Engineer: The target is translation initiation factor IF-3 from Thermotogota.

Target sequence: MKKSKDTTIRNEDIKAKELRVIGSDGSQLGIMETKKALQLAYQEGLDLVLVAPNSNPPVAKIMDYGKYKYEKEKREKEAKKKQKKQQLKEMKFRLRIDEHDFNTKVKRIRDFLEAGNKVRAVVMFLGRDIMFTDKGKEILDRVIEKVEDIAEVTRAPKMAGRDMDMILSPKTKK

Starting minibinder: SLTEEFKEKIENIGLVNGIEDDEVYDLIDKFLESFEKSGEPYTRETMRNHLGEYMLDNNYDAIVILDVYTDFLQ

Co-folded model of the target and the binder:
């Protein structure tokens, strides 16, 4: 059980004196007193909902909170169905991978993709290896070449902190 | 770890909101880089707040940002 629950702060529960307000249509209404923002929300028959409570000033949006909760639950149900059908598998490469190990990992990547999974392929750079990002990209480009018949690149190779990664998604549809 | 937990939660938020892989993983990488530079202690509260503010500063839809605060419970 549990209990943690809906902790969203809205309407008269908002204690801040001033807010940055986003209108119901997404427009920036600027900084105003909370009392004014409440009046605007009430005039539209909507709620005033804290979106970024820790900003200075906090950010609130004028919105139908009940509709938001309903639509969020619907999106979560749809996402669960997709998640059950497709997983993200990860394959890591070192910069100095040899051909045998490379081919072995590519074979595993192909197996994952043929099973309907996405693959995150990662080149790890340690220490001085970070200076050789071109070689890392070459490794990932070679992977792309080896799987382009069954996969598409949904995230191109690029640096992510100390790693370079990409995401491959299966092309297959039946 | 807290970092892996946040990666998984951001992946889920992206899936729930139909955000493409390129954007989801760019968000993860930029958020973690930005948080590390901030020097703040690694806690759920500090990371959640930083992620929410990062997304606000980068013009993410307010609904997606609200999902961050509601899904990253204490």
């Amino acid at each position: 059980m549990k209990k943690s629950k809906d902790t969203t702060i809205r309407n008269e529960d908002i204690k801040a004196k001033e807010l940055r307000v986003i209108g119901s249509d997404g427009s920036q209404l600027g900084i105003m007193e909370t009392k004014k923002a409440l009046q605007l929300a009430y005039q539209e028959g909507l709620d005033l909902v804290l979106v970024a409570p820790n900003s200075n000033p906090p950010v609130a949006k004028i919105m139908d909170y009940g509709k938001y909760k309903y639509e969020k639950e619907k999106r979560e149900k749809e996402a669960k169905k997709k998640q059950k059908k497709q997983q993200l598998k990860e394959m890591k490469f070192r910069l100095r991978i040899d051909e045998h190990d490379f081919n072995t990992k590519v074979k595993r990547i192909r197996d994952f993709l043929e099973a309907g999974n996405k693959v995150r392929a990662v080149v790890m750079f340690l220490g001085r290896d970070i200076m050789f990002t071109d070689k890392g990209k070459e490794i990932l480009d070679r992977v792309i070449e080896k799987v382009e018949d069954i996969a598409e690149v949904t995230r191109a190779p690029k640096m992510a902190g100390r790693d370079m990664d990409m995401i491959l998604s299966p092309k297959t549809k039946k | 770890s807290l970092t892996e937990e946040f990666k998984e939660k951001i992946e889920n938020i992206g899936l729930v909101n139909g955000i493409e892989d390129d954007e989801v993983y760019d968000l993860i990488d930029k958020f973690l880089e930005s948080f590390e530079k901030s020097g703040e202690p690694y806690t759920r509260e500090t990371m959640r707040n930083h992620l929410g503010e990062y997304m606000l500063d980068n013009n993410y839809d307010a609904i997606v940002i609200l999902d961050v605060y509601t899904d990253f419970l204490q």

Analyst: Every structure here is modeled, so each effect on binding is a prediction rather than a measurement.

Engineer: In the first round, would Tyr25Trp + Leu66Glu bind less well than the starting design?

Analyst: Yes, far less well by prediction, with no reliable pose. The binder's Tyr25, in helix 2, normally rests against target Leu88, Arg120, Arg155 and Ile167, and its Leu66, in helix 4, against target Val49, Met63 and Tyr68. Tryptophan may be too bulky, or glutamate too costly to bury in a greasy patch.

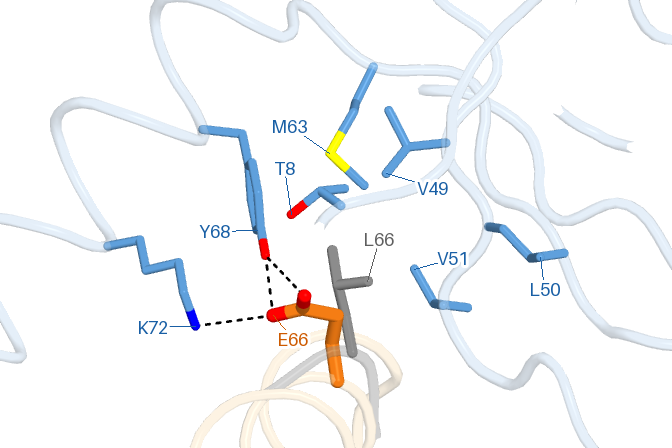
Leu66Glu near target Val49, Met63 and Tyr68, with the old side chain gray, the new one orange and target residues blue. The close-ups each come from a single predicted structure, whose polar contacts are dashed; only those that persist from model to model count as bonds in the text.

Engineer: My colleague thinks Glu53Ser + Asp67Asn binds more poorly than the start. Is that true?

Analyst: Yes, the prediction agrees. Binder position 53 only grazes the target either way. Asn67 keeps the hydrogen bond to target Tyr68 but loses aspartate's packing on Lys72 and salt bridge to Arg75, suggesting that negative charge matters here.

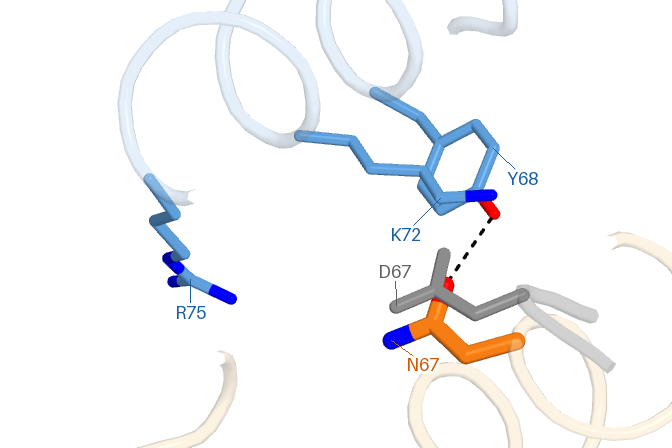
Asp67Asn beside target Tyr68, Lys72 and Arg75.

Engineer: Any binding penalty from Tyr25Trp + Leu66Asn?

Analyst: Yes, a large predicted penalty, again without a dependable pose. Even uncharged, a polar residue may replace leucine poorly against target Val49 and Met63. But both collapses include Trp25, so the causes remain entangled.

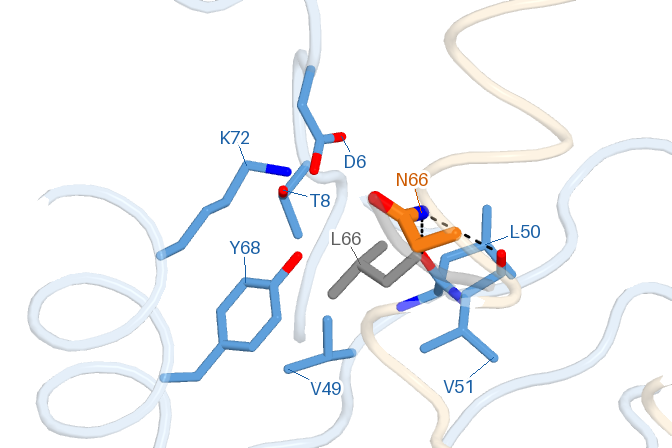
Leu66Asn near target Val49, Val51 and Tyr68.

Engineer: Say what Asn12Phe + Ile13Leu + Leu15Glu does to the interaction.

Analyst: It tightens the modeled interaction greatly, and these helix 1 mutations carry forward. Asn12 only brushes target Gln83, whereas Phe12 lies across Glu76, Ala79, Lys80 and Gln83. Glu15 trades leucine's packing on target Ala79 and Gln83 for a salt bridge to Lys82. Position 13 makes no lasting contact. The broad ring and the charge pairing could both contribute.

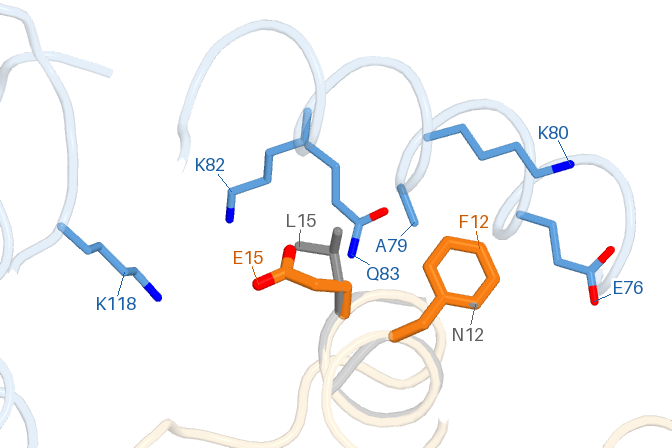
Leu15Glu and Asn12Phe beside target Glu76, Ala79, Lys80, Lys82 and Gln83.

Engineer: Is it correct that Val16Trp + Asp71His outperforms the best design so far?

Analyst: Incorrect; it is predicted to underperform badly. The binder's Trp16 keeps valine's packing on target Arg75 and Glu76 and reaches Ala79, but loses a backbone hydrogen bond to Arg75. His71 gives up aspartate's salt bridge to target Lys72. Binder Phe12 also leaves target Glu76, perhaps crowded by the tryptophan.

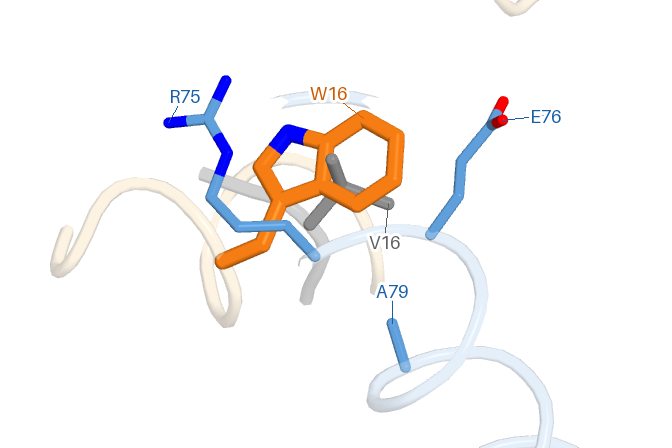
Val16Trp beside target Arg75, Glu76 and Ala79.

Engineer: Would Glu11Tyr + Leu66Met bind less well than the best design so far?

Analyst: Yes, less well in the model. Binder Tyr11 gains a hydrogen bond to target Lys118, and Met66 touches the same residues as leucine. Binder Asp21 and Asp29 lose some packing, but the contacts don't clearly explain the decline.

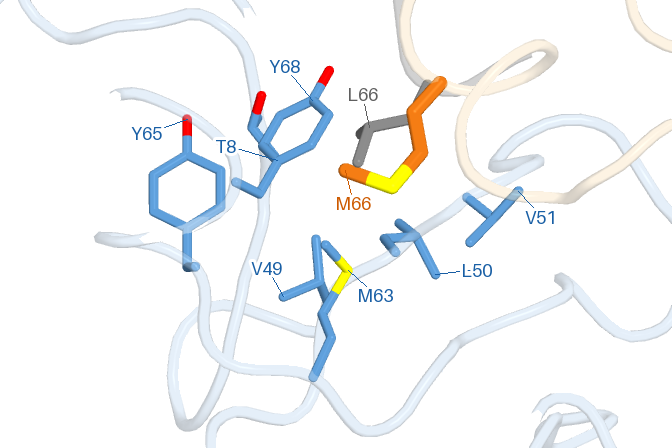
Leu66Met among target Val49, Val51, Met63 and Tyr68.

Engineer: Is my colleague right that Asp21Gln + Ala62Gly binds more poorly?

Analyst: Yes, far more poorly by prediction, and no convincing pose emerges. The binder's Asp21 ordinarily forms a salt bridge with target Lys118 and a hydrogen bond with Thr154; glutamine lacks the charge. Glycine removes Ala62's contact with target Val51 and may destabilize helix 4.

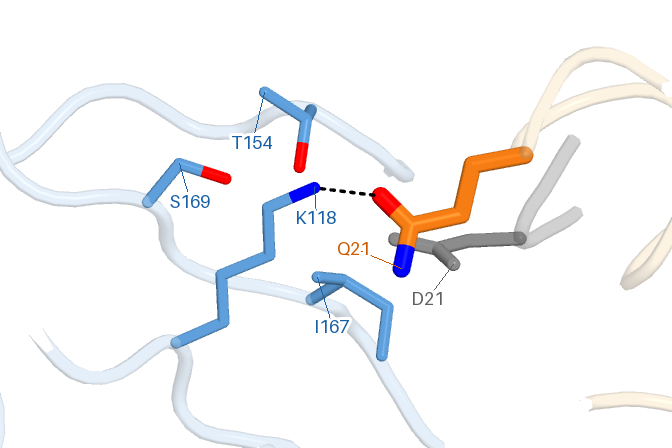
Asp21Gln near target Lys118, Thr154 and Ile167.

Engineer: Any penalty from Asp21Leu + Asp67Glu?

Analyst: Yes, a predicted penalty. Binder Leu21 still touches target Thr154, but its side chain can neither hydrogen-bond there nor pair with Lys118. Glu67 keeps the hydrogen bond to target Tyr68 and switches its salt bridge from Lys72 to Arg75, so position 21 seems the likelier cause.

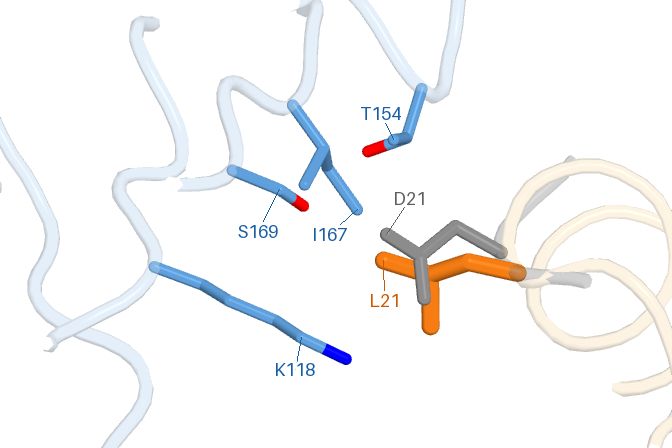
Asp21Leu near target Lys118, Thr154 and Ile167.

Engineer: What does Thr3Ile + Pro41Glu + Met55Leu do to the interaction?

Analyst: It loosens the modeled interaction. None of these binder positions consistently touches the target, yet binder Asp21 and Asp22 lose hydrogen bonds to target Thr154 and Arg155. A shift in the binder's fold is possible, but the cause is unclear.

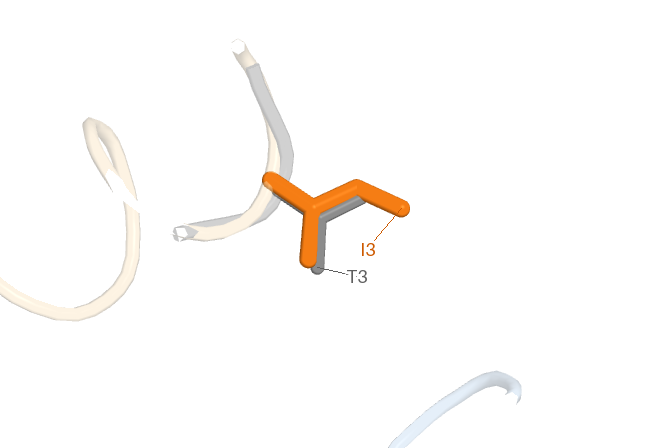
Thr3Ile, with the old binder overlaid on the new pose and no target residue close enough to draw.

Engineer: Is it correct that Gly18Lys + Gly52Ile outperforms the best design so far?

Analyst: Correct; it is predicted to do better, and both mutations stay. Binder Lys18 sits in a loop without a regular target partner. In helix 3, Ile52 packs against target Ala52, where glycine offered nothing. That hydrophobic contact, or a steadier helix, may outweigh binder Ala62 and Ile65 leaving target Val51.

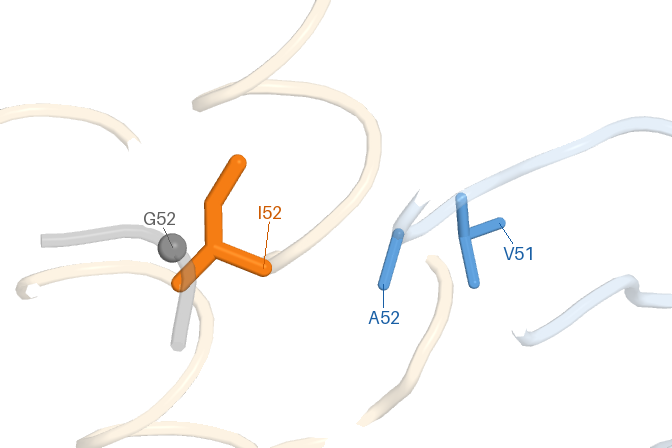
Gly52Ile beside target Val51 and Ala52.

Engineer: Would Val16Ile + Asp67Glu bind less well than this new best?

Analyst: No, about as well by prediction, so neither is adopted. Binder Ile16 keeps valine's packing on target Arg75 and Glu76, adding a backbone hydrogen bond. Glu67 preserves aspartate's links to target Tyr68, Lys72 and Arg75. This apparent tolerance further implicates Leu21 in round eight.

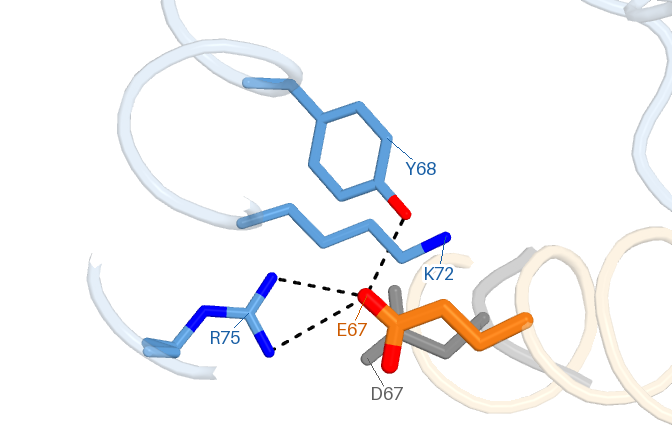
Asp67Glu beside target Tyr68, Lys72 and Arg75.

Engineer: My colleague expects Glu15Lys + Asp21Leu to bind more poorly. Is that so?

Analyst: Yes, the predicted loss is large. Binder position 15 loses its salt bridge to target Lys82, and position 21 its bridge to Lys118. Binder Asp22 also lets go of target Arg155 and Lys158. Removing acids while adding a lysine probably suits this positive surface poorly.

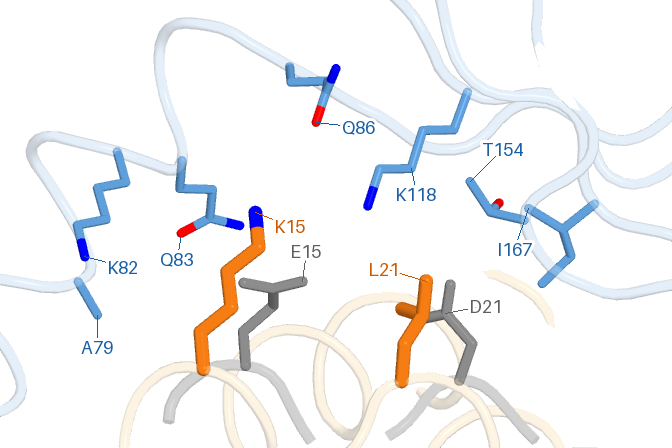
Asp21Leu and Glu15Lys with target Lys82, Lys118 and Thr154.

Engineer: Any penalty from Phe12Glu + Ile63Asn + Thr70Ile?

Analyst: None predicted, and no bonus either, so the design stays unchanged. Binder Glu12 loses the ring's broad packing. Asn63 gives up target Met63 but hydrogen-bonds to Lys61, and Ile70 settles against target Thr8 and Tyr68, which threonine only skims. Gains and losses may cancel.

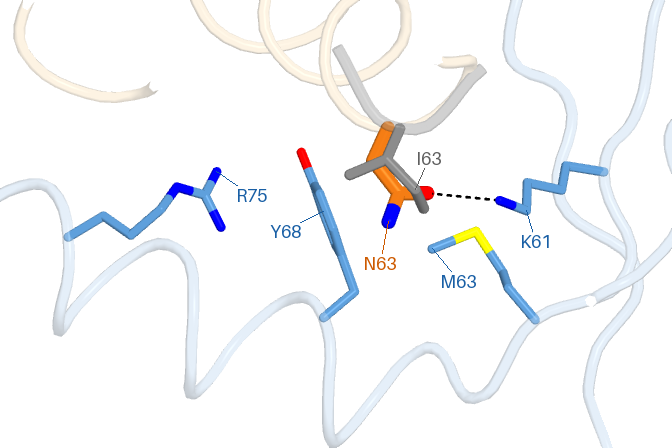
Ile63Asn near target Lys61, Met63 and Tyr68.

Engineer: Say what Asp26Thr + Thr70Glu does to the interaction.

Analyst: It tightens the predicted interaction, and both mutations are kept. Binder Thr26 exchanges salt bridges to target Arg155 and Lys158 for a hydrogen bond to Arg155. Glu70 reaches farther than threonine, hydrogen-bonding to target Thr8, Tyr65 and Tyr68 and pairing with Lys69 and Lys72. That network plausibly drives the gain, though neither mutation appears alone.

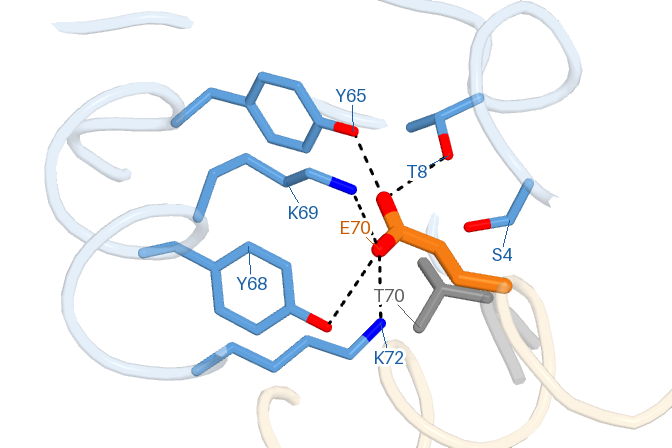
Thr70Glu among target Thr8, Tyr65, Tyr68, Lys69 and Lys72.

Engineer: Is it correct that Glu11Lys + Phe12Met outperforms the best design so far?

Analyst: Incorrect; it underperforms in the model. Binder Met12 fails to hold phenylalanine's place across target Glu76, Ala79, Lys80 and Gln83. Position 11 has little contact to lose, but lysine brings positive charge toward a basic target. Either could hurt.

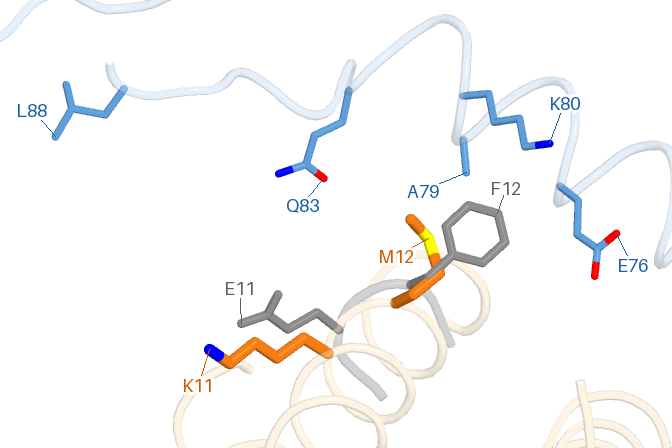
Phe12Met and Glu11Lys with target Glu76, Ala79, Lys80, Gln83 and Leu88.

Engineer: Would Asp29Leu + Tyr69Leu + Glu70Met bind less well?

Analyst: Yes, far less well by prediction, leaving no trustworthy pose. The mutations remove the binder's Glu70 network, Asp29's hydrogen bond to the backbone of target Gly161, and Tyr69's ring against target Pro53. Greasy replacements presumably cannot satisfy the polar partners, but the blame can't be divided.

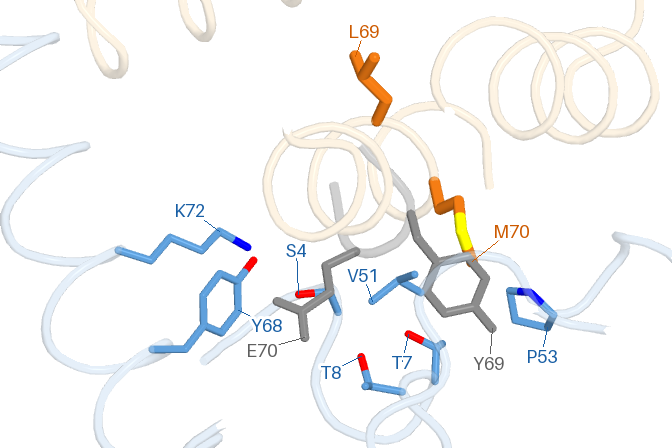
Glu70Met and Tyr69Leu, overlaid on the earlier design's pose, near target Thr8, Pro53, Tyr68 and Lys72.

Engineer: Does Val16Asp + Tyr25Phe bind more poorly, as my colleague thinks?

Analyst: Yes, much more poorly in the model. Binder Asp16 gains a salt bridge to target Arg75 but loses valine's packing, while binder Phe12 loses most of its contacts. Phe25 keeps target Ile167 but exchanges Arg155 for Leu88 and Arg120. The new charge pair apparently cannot make up for these disturbances.

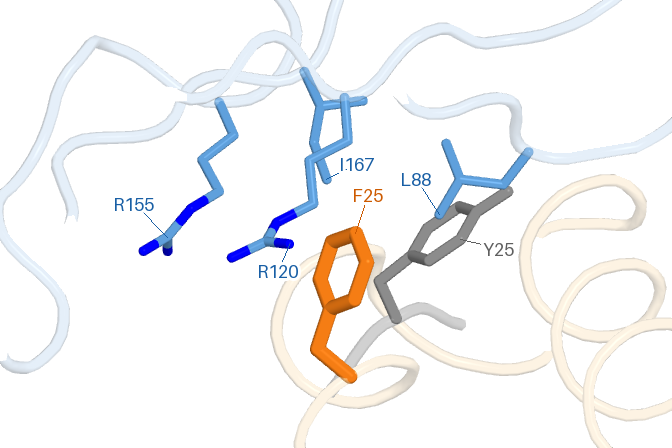
Tyr25Phe among target Leu88, Arg120, Arg155 and Ile167.

Engineer: Any penalty from Glu11Gln + Glu53Gly + Leu66Glu?

Analyst: Yes, a large predicted penalty, with no credible pose. Binder position 11 is peripheral, while Gly53 removes a hydrogen bond to target Ser55 and may weaken helix 3. Glu66 again puts charge where leucine meets target Val49, Val51, Met63 and Tyr68. A collapse without Trp25 strengthens the suspicion that this patch disfavors polar residues.

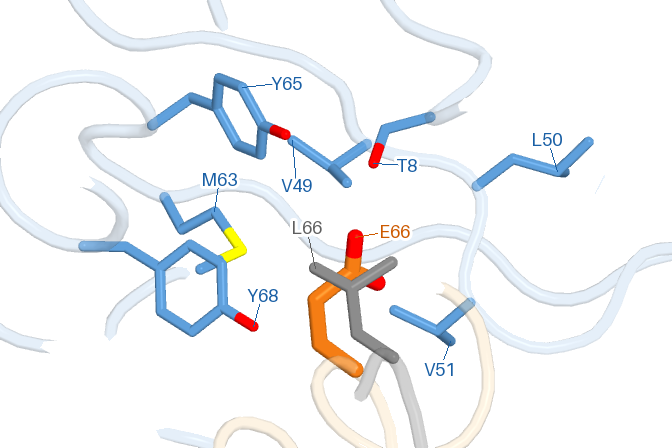
Leu66Glu near target Val49, Val51, Met63 and Tyr68.

Engineer: Which design comes out best overall?

Analyst: The one from round fourteen, carrying Asn12Phe + Ile13Leu + Leu15Glu + Gly18Lys + Asp26Thr + Gly52Ile + Thr70Glu. It is predicted to bind far better than the start, with a confidently modeled interface.

Its sequence is: SLTEEFKEKIEFLGEVNKIEDDEVYTLIDKFLESFEKSGEPYTRETMRNHLIEYMLDNNYDAIVILDVYEDFLQ

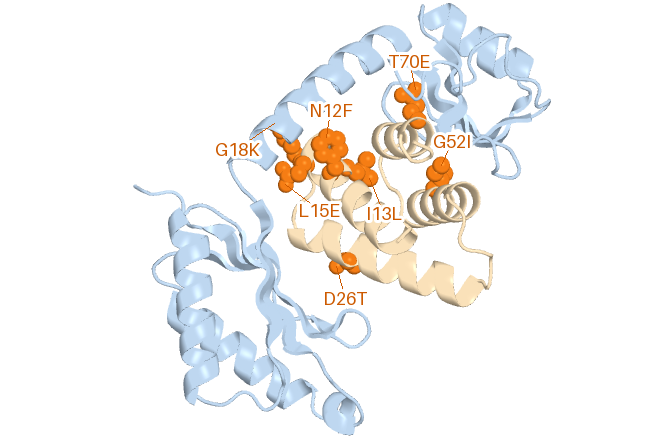
The final complex, with the target pale blue, the binder pale orange and side chains that differ from the start as orange spheres.

Engineer: What does this target want from a binder?

Analyst: The predictions favor well-placed acids facing its basic residues: binder Glu15 at target Lys82, Asp21 at Lys118, Asp22 at Arg155 and Lys158, Asp67 or Glu67 at Arg75, and Glu70 at Lys69 and Lys72.

They also favor fitted packing: binder Leu66 in the patch around target Val49 and Met63, Ile52 against Ala52, Phe12 across Ala79 and Lys80, valine or isoleucine at 16 against Arg75 and Glu76, and Tyr25 against Arg155 and Ile167.

Since the mutations come in groups, each preference is an inference. The predictions argue against polar residues at binder position 66, tryptophan at 16 or 25, aspartate at 16, new glycines in the helices, and removing the acid at 21.